Designing a minibinder against a bacterial CopG family regulator

The binder covers a surface made mostly of beta strands on a bacterial CopG family transcriptional regulator. Valines and isoleucines make up much of this surface, with a few arginines and a lysine among them.

Target sequence: MCEAKKEESRIGVAAVIVEDMDSVREINEALHAFSDLVVGRLGIPYRERGVSVISIILDGDPDRISALTGRLGKIKSVTVKAVMSKK

Starting binder, 80 residues: GDIIRARIKGKTLVVKYKGNTFRFQYDPEDKSAIVTEIDGKLDAEELRDAMEKPLALAFLEFIKAVANGEDVEMEIEVDD

The predicted pose of the binder on its target:
Amino acid sequence: MCEAKKEESRIGVAAVIVEDMDSVREINEALHAFSDLVVGRLGIPYRERGVSVISIILDGDPDRISALTGRLGKIKSVTVKAVMSKK
Amino acid sequence: GDIIRARIKGKTLVVKYKGNTFRFQYDPEDKSAIVTEIDGKLDAEELRDAMEKPLALAFLEFIKAVANGEDVEMEIEVDD
């Protein structure tokens, strides 16, 4: 029981700042590869500052959420900060 | 903590956070919401903070409502 206590699904949020819109393709590829985790995306193109801010809502295995956020963080001109729910 | 008020009508999500109003247009095929209007004065750091949790929570509730086929009008209070 406790084992199954569960690595069960966690809600995560990845806040992503994109400074180069050419990186959007790589972001989309990563999201597609982990599409089972992606609940939705919330985007604010902040043209006045030349960046975009994207919030990616994730639900799934914490290790896979970490794998996705790690992949996003390796993309050039992309900054990622992720938080995970306690439940 | 901060109070988030979310109003959902059709494919539009309206979120009020720290005296700012965000209006998003939702695309159900893409499961994405893109801002169409921000009325307020958030700097980049405050916007990132909003996107990390308060706006994400409002959006999650919005997605659940859309999946049920409903327009949803919500006021969400978040303690950070």

Every structure and binding effect here is a computed prediction, with no experimental measurement behind it. Each variant is made from the best design so far, the incumbent, and compared with it.

1. The binder gets histidine in place of Phe24, isoleucine in place of Lys31 and isoleucine in place of Leu60. Phe24 rests on target Leu42 and Ile44, Lys31 pairs backbones with target Arg41, and Leu60 only grazes the target. The modelled interaction gets weaker, and no reliable pose emerges. Polar histidine may suit that greasy patch poorly.

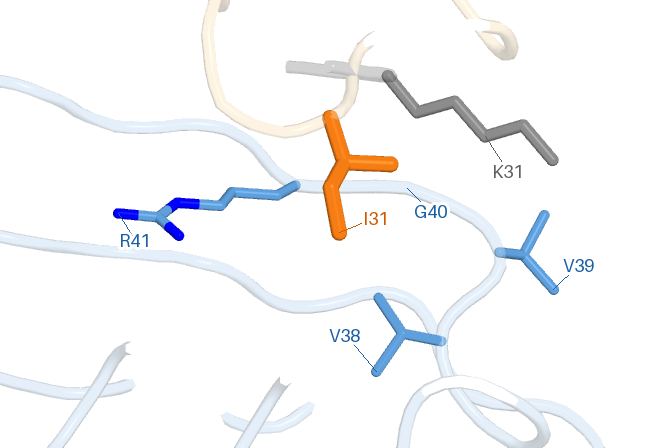
Isoleucine in place of Lys31 near target Val38 to Arg41, with the old side chain gray, the new one orange and target residues blue, as in all the close-ups. Each close-up shows one of several predicted models, with close polar atoms joined by dashes; the text goes by what most predictions agree on, which may be fewer bonds.

2. This variant has glutamate in place of Ser32, which brushes target Arg41, and glutamine in place of Arg48, which has no steady contact. Predicted binding is essentially unchanged. Yet Glu32 forms a salt bridge with Arg41, and Gln48 hydrogen-bonds to the backbone of target Ala15 and Thr79. Burying polar groups may cost as much as these bonds return.

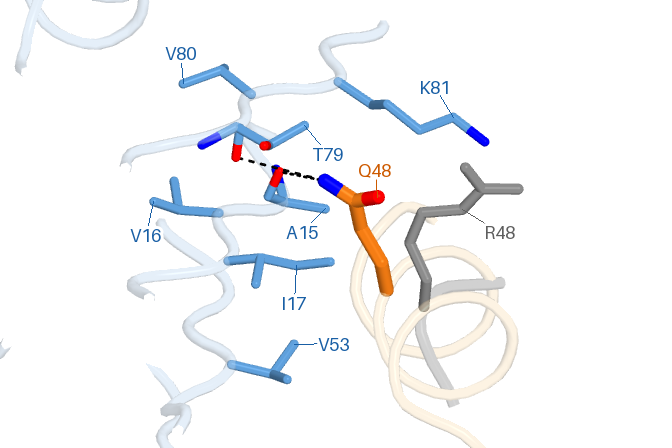
Glutamine in place of Arg48, with target Ala15, Ile17, Thr79 and Lys81.

3. Glutamate in place of Ser32 now comes with methionine in place of binder Leu42, a loop residue skimming target Tyr46. The modelled interaction stays level. The salt bridge to target Arg41 appears again, apparently to little effect, and Met42 remains peripheral.

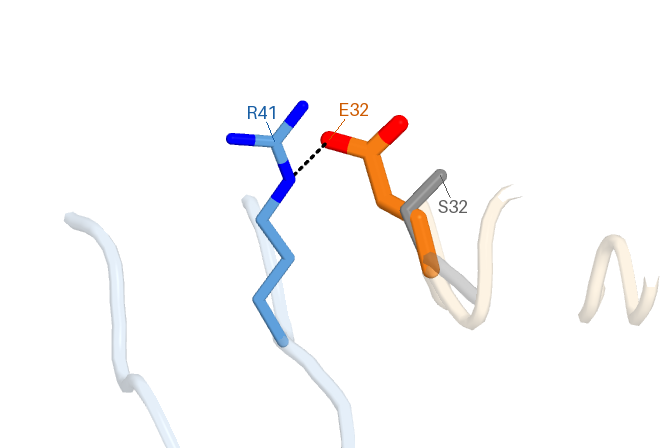
Glutamate in place of Ser32, beside target Arg41.

4. The edits are leucine in place of Ile34, tyrosine in place of Ala56 and tryptophan in place of Phe59. On the target, the old residues touch Pro45, Val13, and Gly40 to Leu42 plus Ile57, respectively. This variant is less likely to bind, by the model, and its placement is uncertain. Two enlarged side chains on the binder's second helix may crowd the interface.

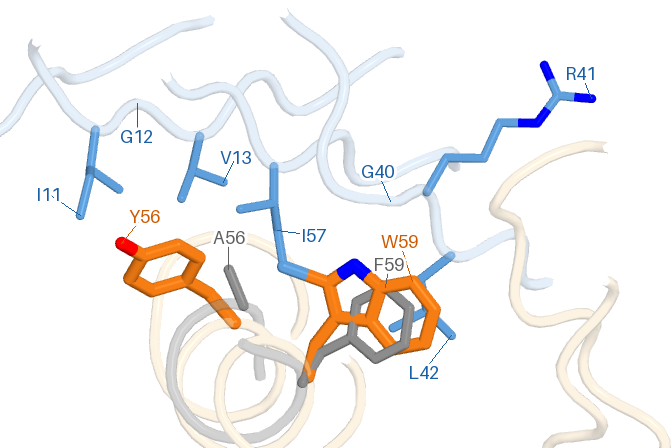
Tryptophan in place of Phe59 and tyrosine in place of Ala56, near target Val13, Leu42 and Ile57.

5. Next come proline in place of Glu52, which forms a salt bridge with target Lys81, and asparagine in place of Leu55, which lightly touches target Leu42. The modelled interaction weakens, leaving no dependable pose. Proline could distort the binder's helix, or asparagine could disrupt nonpolar packing.

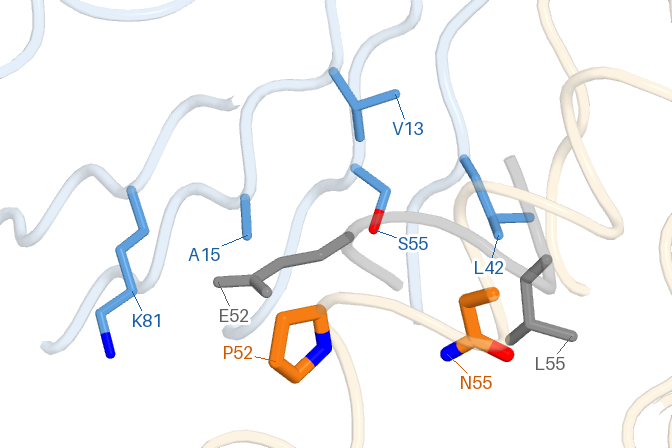
Proline in place of Glu52 and asparagine in place of Leu55, near target Leu42 and Lys81.

6. The binder takes proline in place of Ala44, which grazes target Arg49, and alanine in place of Glu52, the partner of target Lys81. The modelled interaction gets stronger, and both edits enter the incumbent. Pro44 packs on target Tyr46 and Arg49. Ala52 still touches Lys81, while binder Asp49 takes over the salt bridge and Arg48 also leans on the lysine. Added packing with the charge pairing preserved may explain the gain.

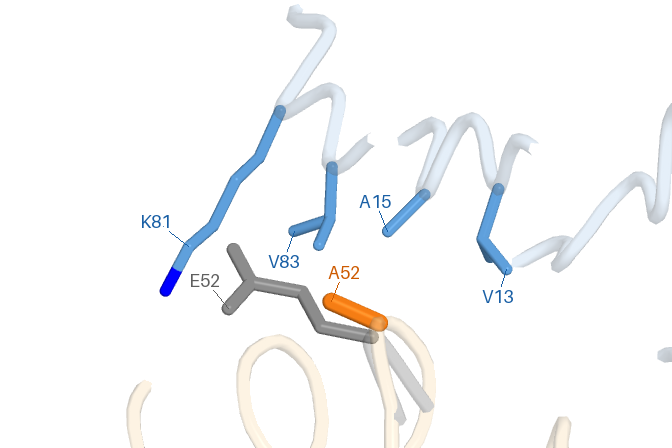
Alanine in place of Glu52, with target Val13, Ala15, Lys81 and Val83.

7. Here we have serine in place of Phe24, which covers target Leu42 and Ile44, and tyrosine in place of Ala33, whose backbone bonds to target Arg41 and Gly43. Predicted binding falls sharply, with no trustworthy pose. Serine removes a hydrophobic ring, and tyrosine may be too big to let the strands pair.

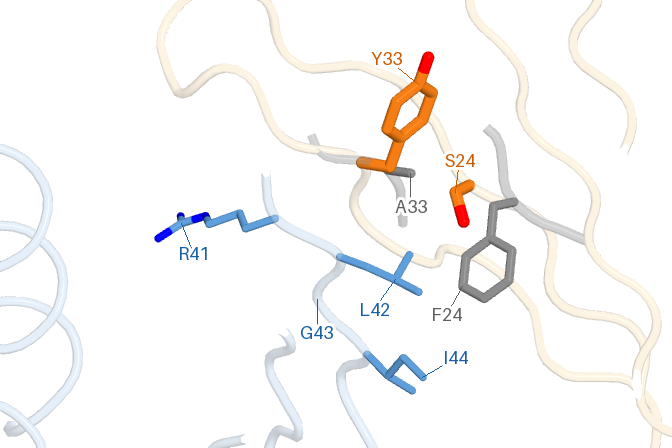
Tyrosine in place of Ala33 and serine in place of Phe24, along target Arg41 to Ile44.

8. This variant carries threonine in place of Asp30, now only brushing target Arg41, and leucine in place of Phe59, which lies over target Gly40 to Leu42 and Ile57. By the model it is less likely to bind, and it finds no settled position. Leucine may cover that patch less fully than a flat ring.

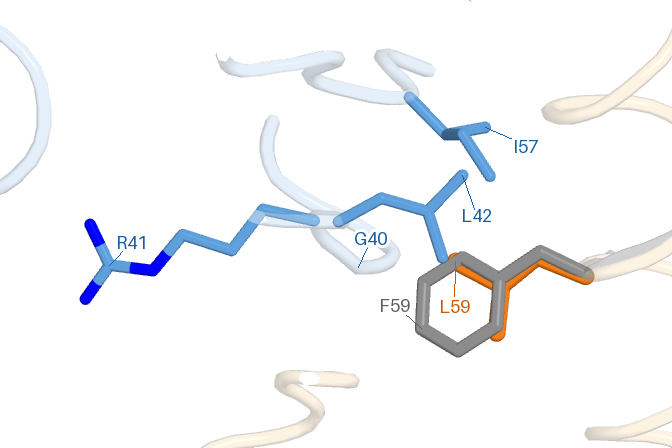
Leucine in place of Phe59, near target Gly40, Arg41, Leu42 and Ile57.

9. The edits are tryptophan in place of Lys31, the backbone partner of target Arg41, and tyrosine in place of Phe59, over the same patch. The modelled interaction gets weaker. Trp31 keeps the backbone bond, but Tyr59 loses contact with target Gly40. Its hydroxyl may fit poorly there, though the tryptophan could also be responsible.

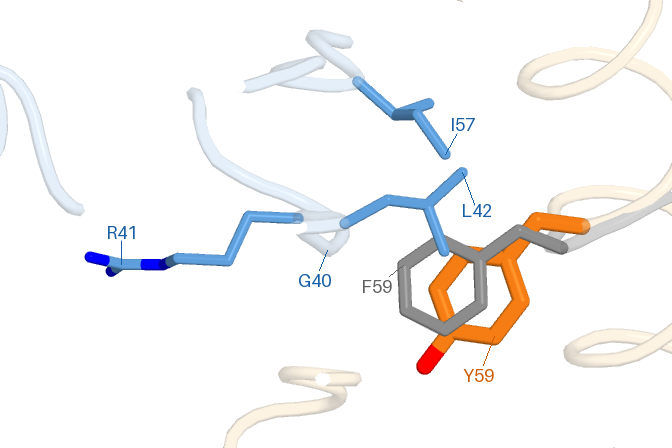
Tyrosine in place of Phe59, near target Gly40, Arg41, Leu42 and Ile57.

10. The binder gets tyrosine in place of Phe22, asparagine in place of Phe24 and methionine in place of Arg48. Both phenylalanines touch target Ile44, and Arg48 now lies on target Ala15, Ile17 and Lys81. Binding becomes less likely in the model, and the pose is unresolved. As with histidine and serine, a polar residue at binder position 24 accompanies a loss, though never as a lone edit.

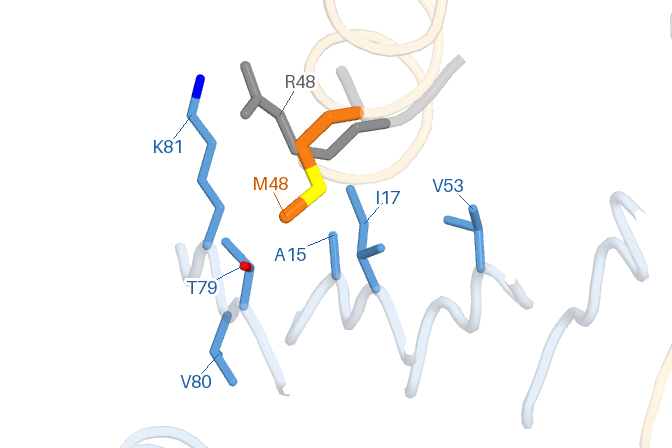
Methionine in place of Arg48, with target Ala15, Ile17 and Lys81.

11. Now come glutamine in place of Lys31, paired with target Arg41, and glutamate in place of Asp49, bridged to target Lys81. The modelled interaction weakens. Both bonds survive, but binder Leu47 loses contact with target Tyr46. The longer acid might shift the helix, although the contacts offer no firm explanation.

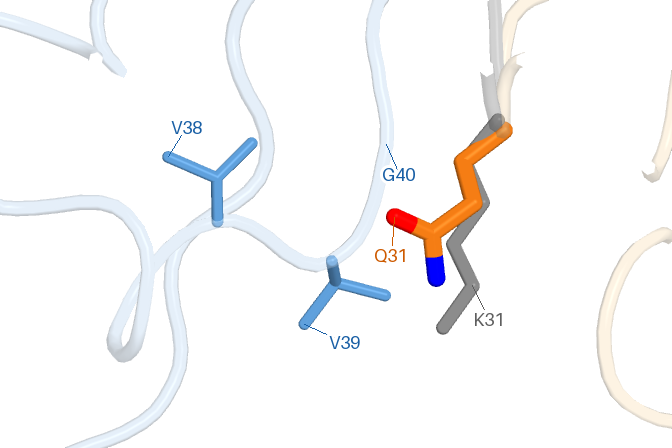
Glutamine in place of Lys31, near target Val38, Val39 and Gly40.

12. This variant has phenylalanine in place of Pro44, tyrosine in place of Arg48 and lysine in place of Ala56. On the target, Pro44 touches Tyr46 and Arg49, Arg48 touches Ala15, Ile17 and Lys81, and Ala56 touches Val13. It is far less likely to bind, by the model, with no credible pose. The rings may clash, and lysine would put a charge against a valine.

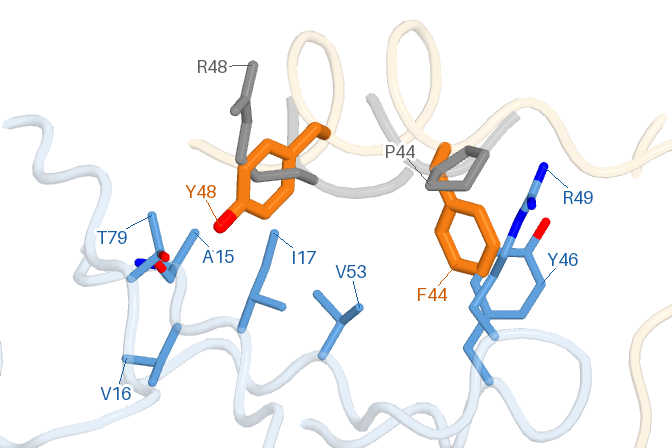
Tyrosine in place of Arg48 and phenylalanine in place of Pro44, laid onto the incumbent's pose near target Ala15, Ile17 and Tyr46.

13. The edits are histidine in place of Leu47, asparagine in place of Arg48 and glutamine in place of Ile63. Leu47 sits on target Ile44, Tyr46 and Val53, Arg48 on target Ala15, Ile17 and Lys81, and Ile63 skims target Val39. The modelled interaction gets weaker, and no clear binding mode remains. Losing leucine from a hydrophobic cluster is one plausible cause.

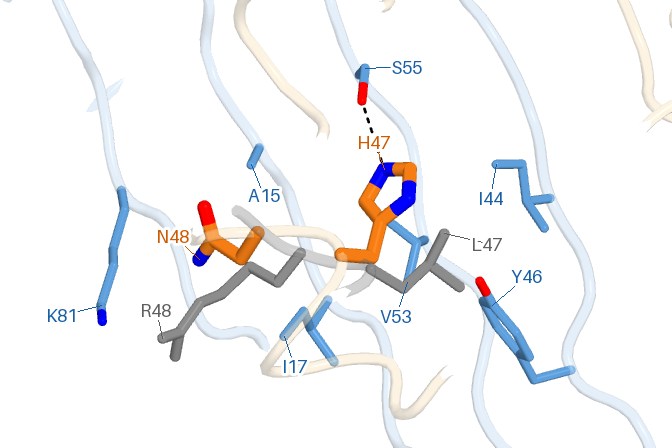
Histidine in place of Leu47 and asparagine in place of Arg48, near target Ile17, Ile44, Tyr46 and Val53.

14. The binder takes arginine in place of Lys31, isoleucine in place of Pro44 and glutamine in place of Arg48. On the target, the old residues meet Arg41, Tyr46 and Arg49, and Ala15, Ile17 and Lys81, respectively. The modelled interaction gets much stronger, and all three edits enter the incumbent. Arg31 adds a hydrogen bond to the backbone of target Val38, and binder Ile44 packs on target Ile17 and Tyr46. Gln48 bonds to the backbone of target Ala15 and Thr79. It did that in variant 2 without a net gain, so the benefit may depend on the combination.

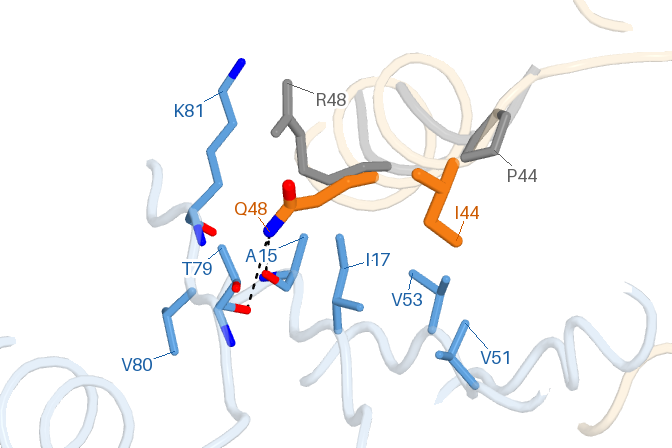
Glutamine in place of Arg48 and isoleucine in place of Pro44, near target Ala15, Ile17, Val51 and Thr79.

15. Next are tyrosine in place of Ala33, phenylalanine in place of Gln48 and tyrosine in place of Met51. Ala33 pairs with target Arg41 and Gly43, Gln48 bonds to target Ala15 and Thr79, and Met51 nestles among target Leu42 to Ile44 and Val53 to Ser55. Predicted binding drops steeply, without a reliable pose. These close-fitting sites probably lack room for rings, and phenylalanine cannot make glutamine's side-chain hydrogen bonds.

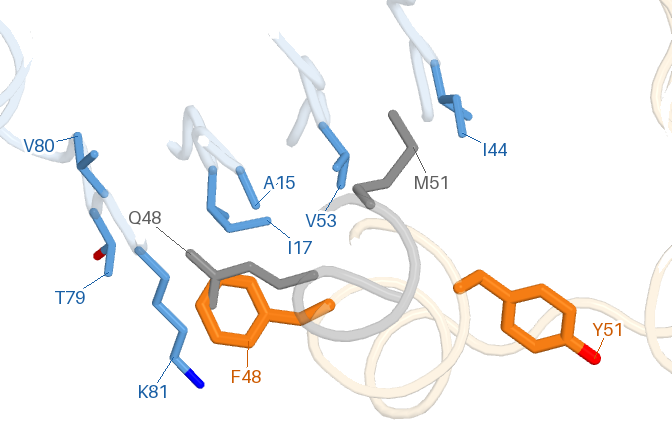
Phenylalanine in place of Gln48 and tyrosine in place of Met51, near target Ala15, Ile44, Val53 and Thr79.

16. This variant has glutamate in place of Ala52, which touches target Lys81, and lysine in place of Leu55, which grazes target Leu42 and Ile44. The model finds it much less likely to bind and cannot place it with certainty. The starting design accommodates Glu52, so suspicion leans toward lysine's charge in nonpolar surroundings, though either edit may contribute.

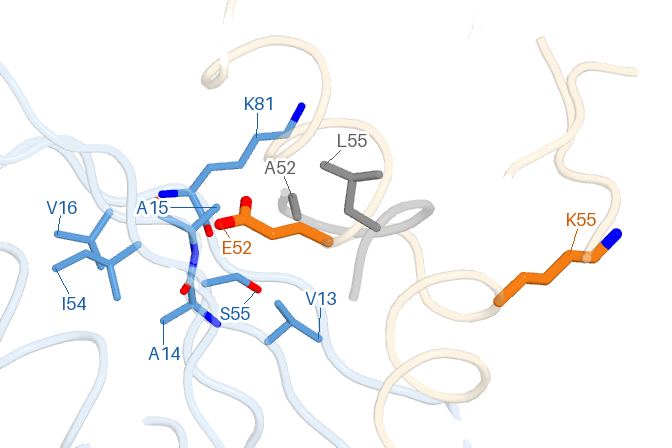
Glutamate in place of Ala52 and lysine in place of Leu55, laid onto the incumbent's pose near target Ala15, Ser55 and Lys81.

17. The edits are glutamine in place of Ala33, leucine in place of binder Ile44 and glutamine in place of Leu60. Ala33 pairs with the target strand, Ile44 touches target Ile17 and Tyr46, and Leu60 brushes target Ile11, Val39 and Ile57. The modelled interaction gets far weaker, with no dependable pose. Enlarging Ala33 may again hinder strand pairing, and Gln60 might unsettle the binder's core.

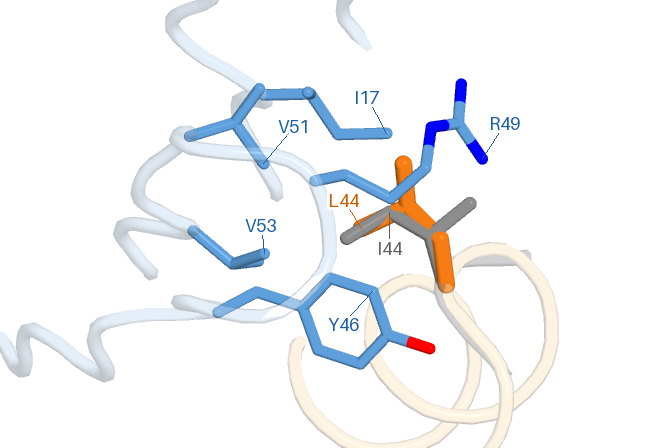
Leucine in place of binder Ile44, near target Ile17, Tyr46 and Val51.

18. The binder gets threonine in place of Val14, which has no steady target contact, and methionine in place of its Leu42, whose backbone now bonds to target Tyr46. Binding is less likely, by the model. Met42 keeps that bond and Thr14 stays clear of the target, so the contacts leave the loss unexplained.

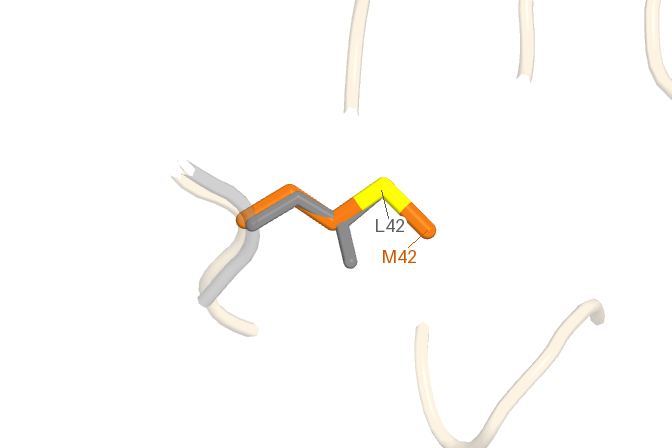
Methionine in place of binder Leu42, with no target residue close enough to be drawn.

19. Here the edits are valine in place of binder Ile44, on target Ile17 and Tyr46, and histidine in place of Phe59, on target Gly40 to Leu42 and Ile57. The modelled interaction weakens greatly. Yet His59 keeps the same neighbours, and Val44 adds target Arg49 and Val51, while binder Met51 loses target Gly43. Smaller or more polar side chains may touch the same surface while burying it less effectively.

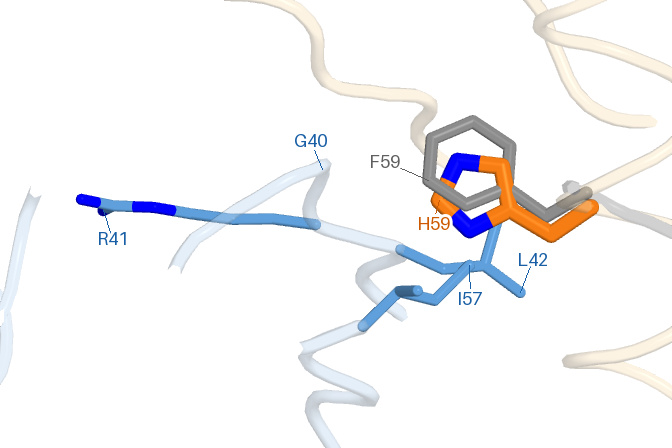
Histidine in place of Phe59, near target Gly40, Arg41, Leu42 and Ile57.

The best design is variant 14, which the model finds far more likely to bind than the start and places with confidence. It carries arginine in place of Lys31, isoleucine in place of Ala44, glutamine in place of Arg48 and alanine in place of Glu52.

Final sequence: GDIIRARIKGKTLVVKYKGNTFRFQYDPEDRSAIVTEIDGKLDIEELQDAMAKPLALAFLEFIKAVANGEDVEMEIEVDD

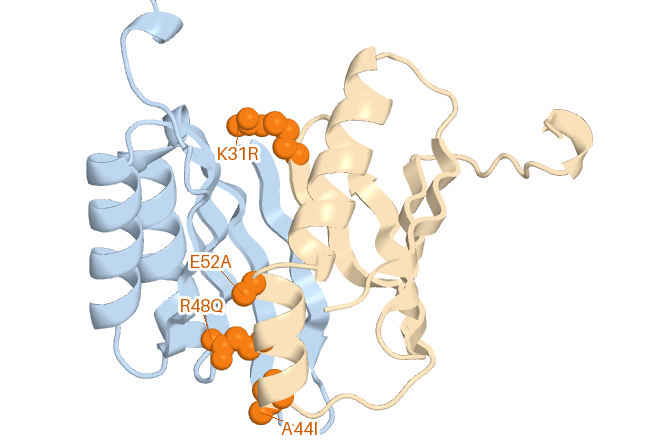
The final complex, with the target pale blue, the binder pale orange and side chains that differ from the start as orange spheres.

The predictions favor a binder that pairs a strand with target Arg41 to Gly43, through binder positions 31, 33 and 35, and keeps a small alanine at 33. Around it they favor snug hydrophobic cover. Binder Phe22 and Phe24 lie over target Ile44, with Phe24 also reaching target Leu42, and binder Phe59 spans target Gly40 to Leu42 and Ile57. Binder Ile44, Leu47 and Met51 fill the surface around target Ile17, Tyr46 and Val53, while alanines at binder 52 and 56 sit against target Lys81 and Val13.

The favored polar contacts are binder Arg31 and Gln48 reaching the target's backbone, and binder Asp49 pairing with target Lys81. An extra salt bridge to target Arg41 brings no evident predicted gain. The predictions argue against polar replacements at binder 24, 47, 55 and 59, bulky rings at 33, 48, 51 and 56, and even similar-looking substitutes for Phe59. Every variant combines edits, so these preferences are inferred from patterns and remain untested one position at a time.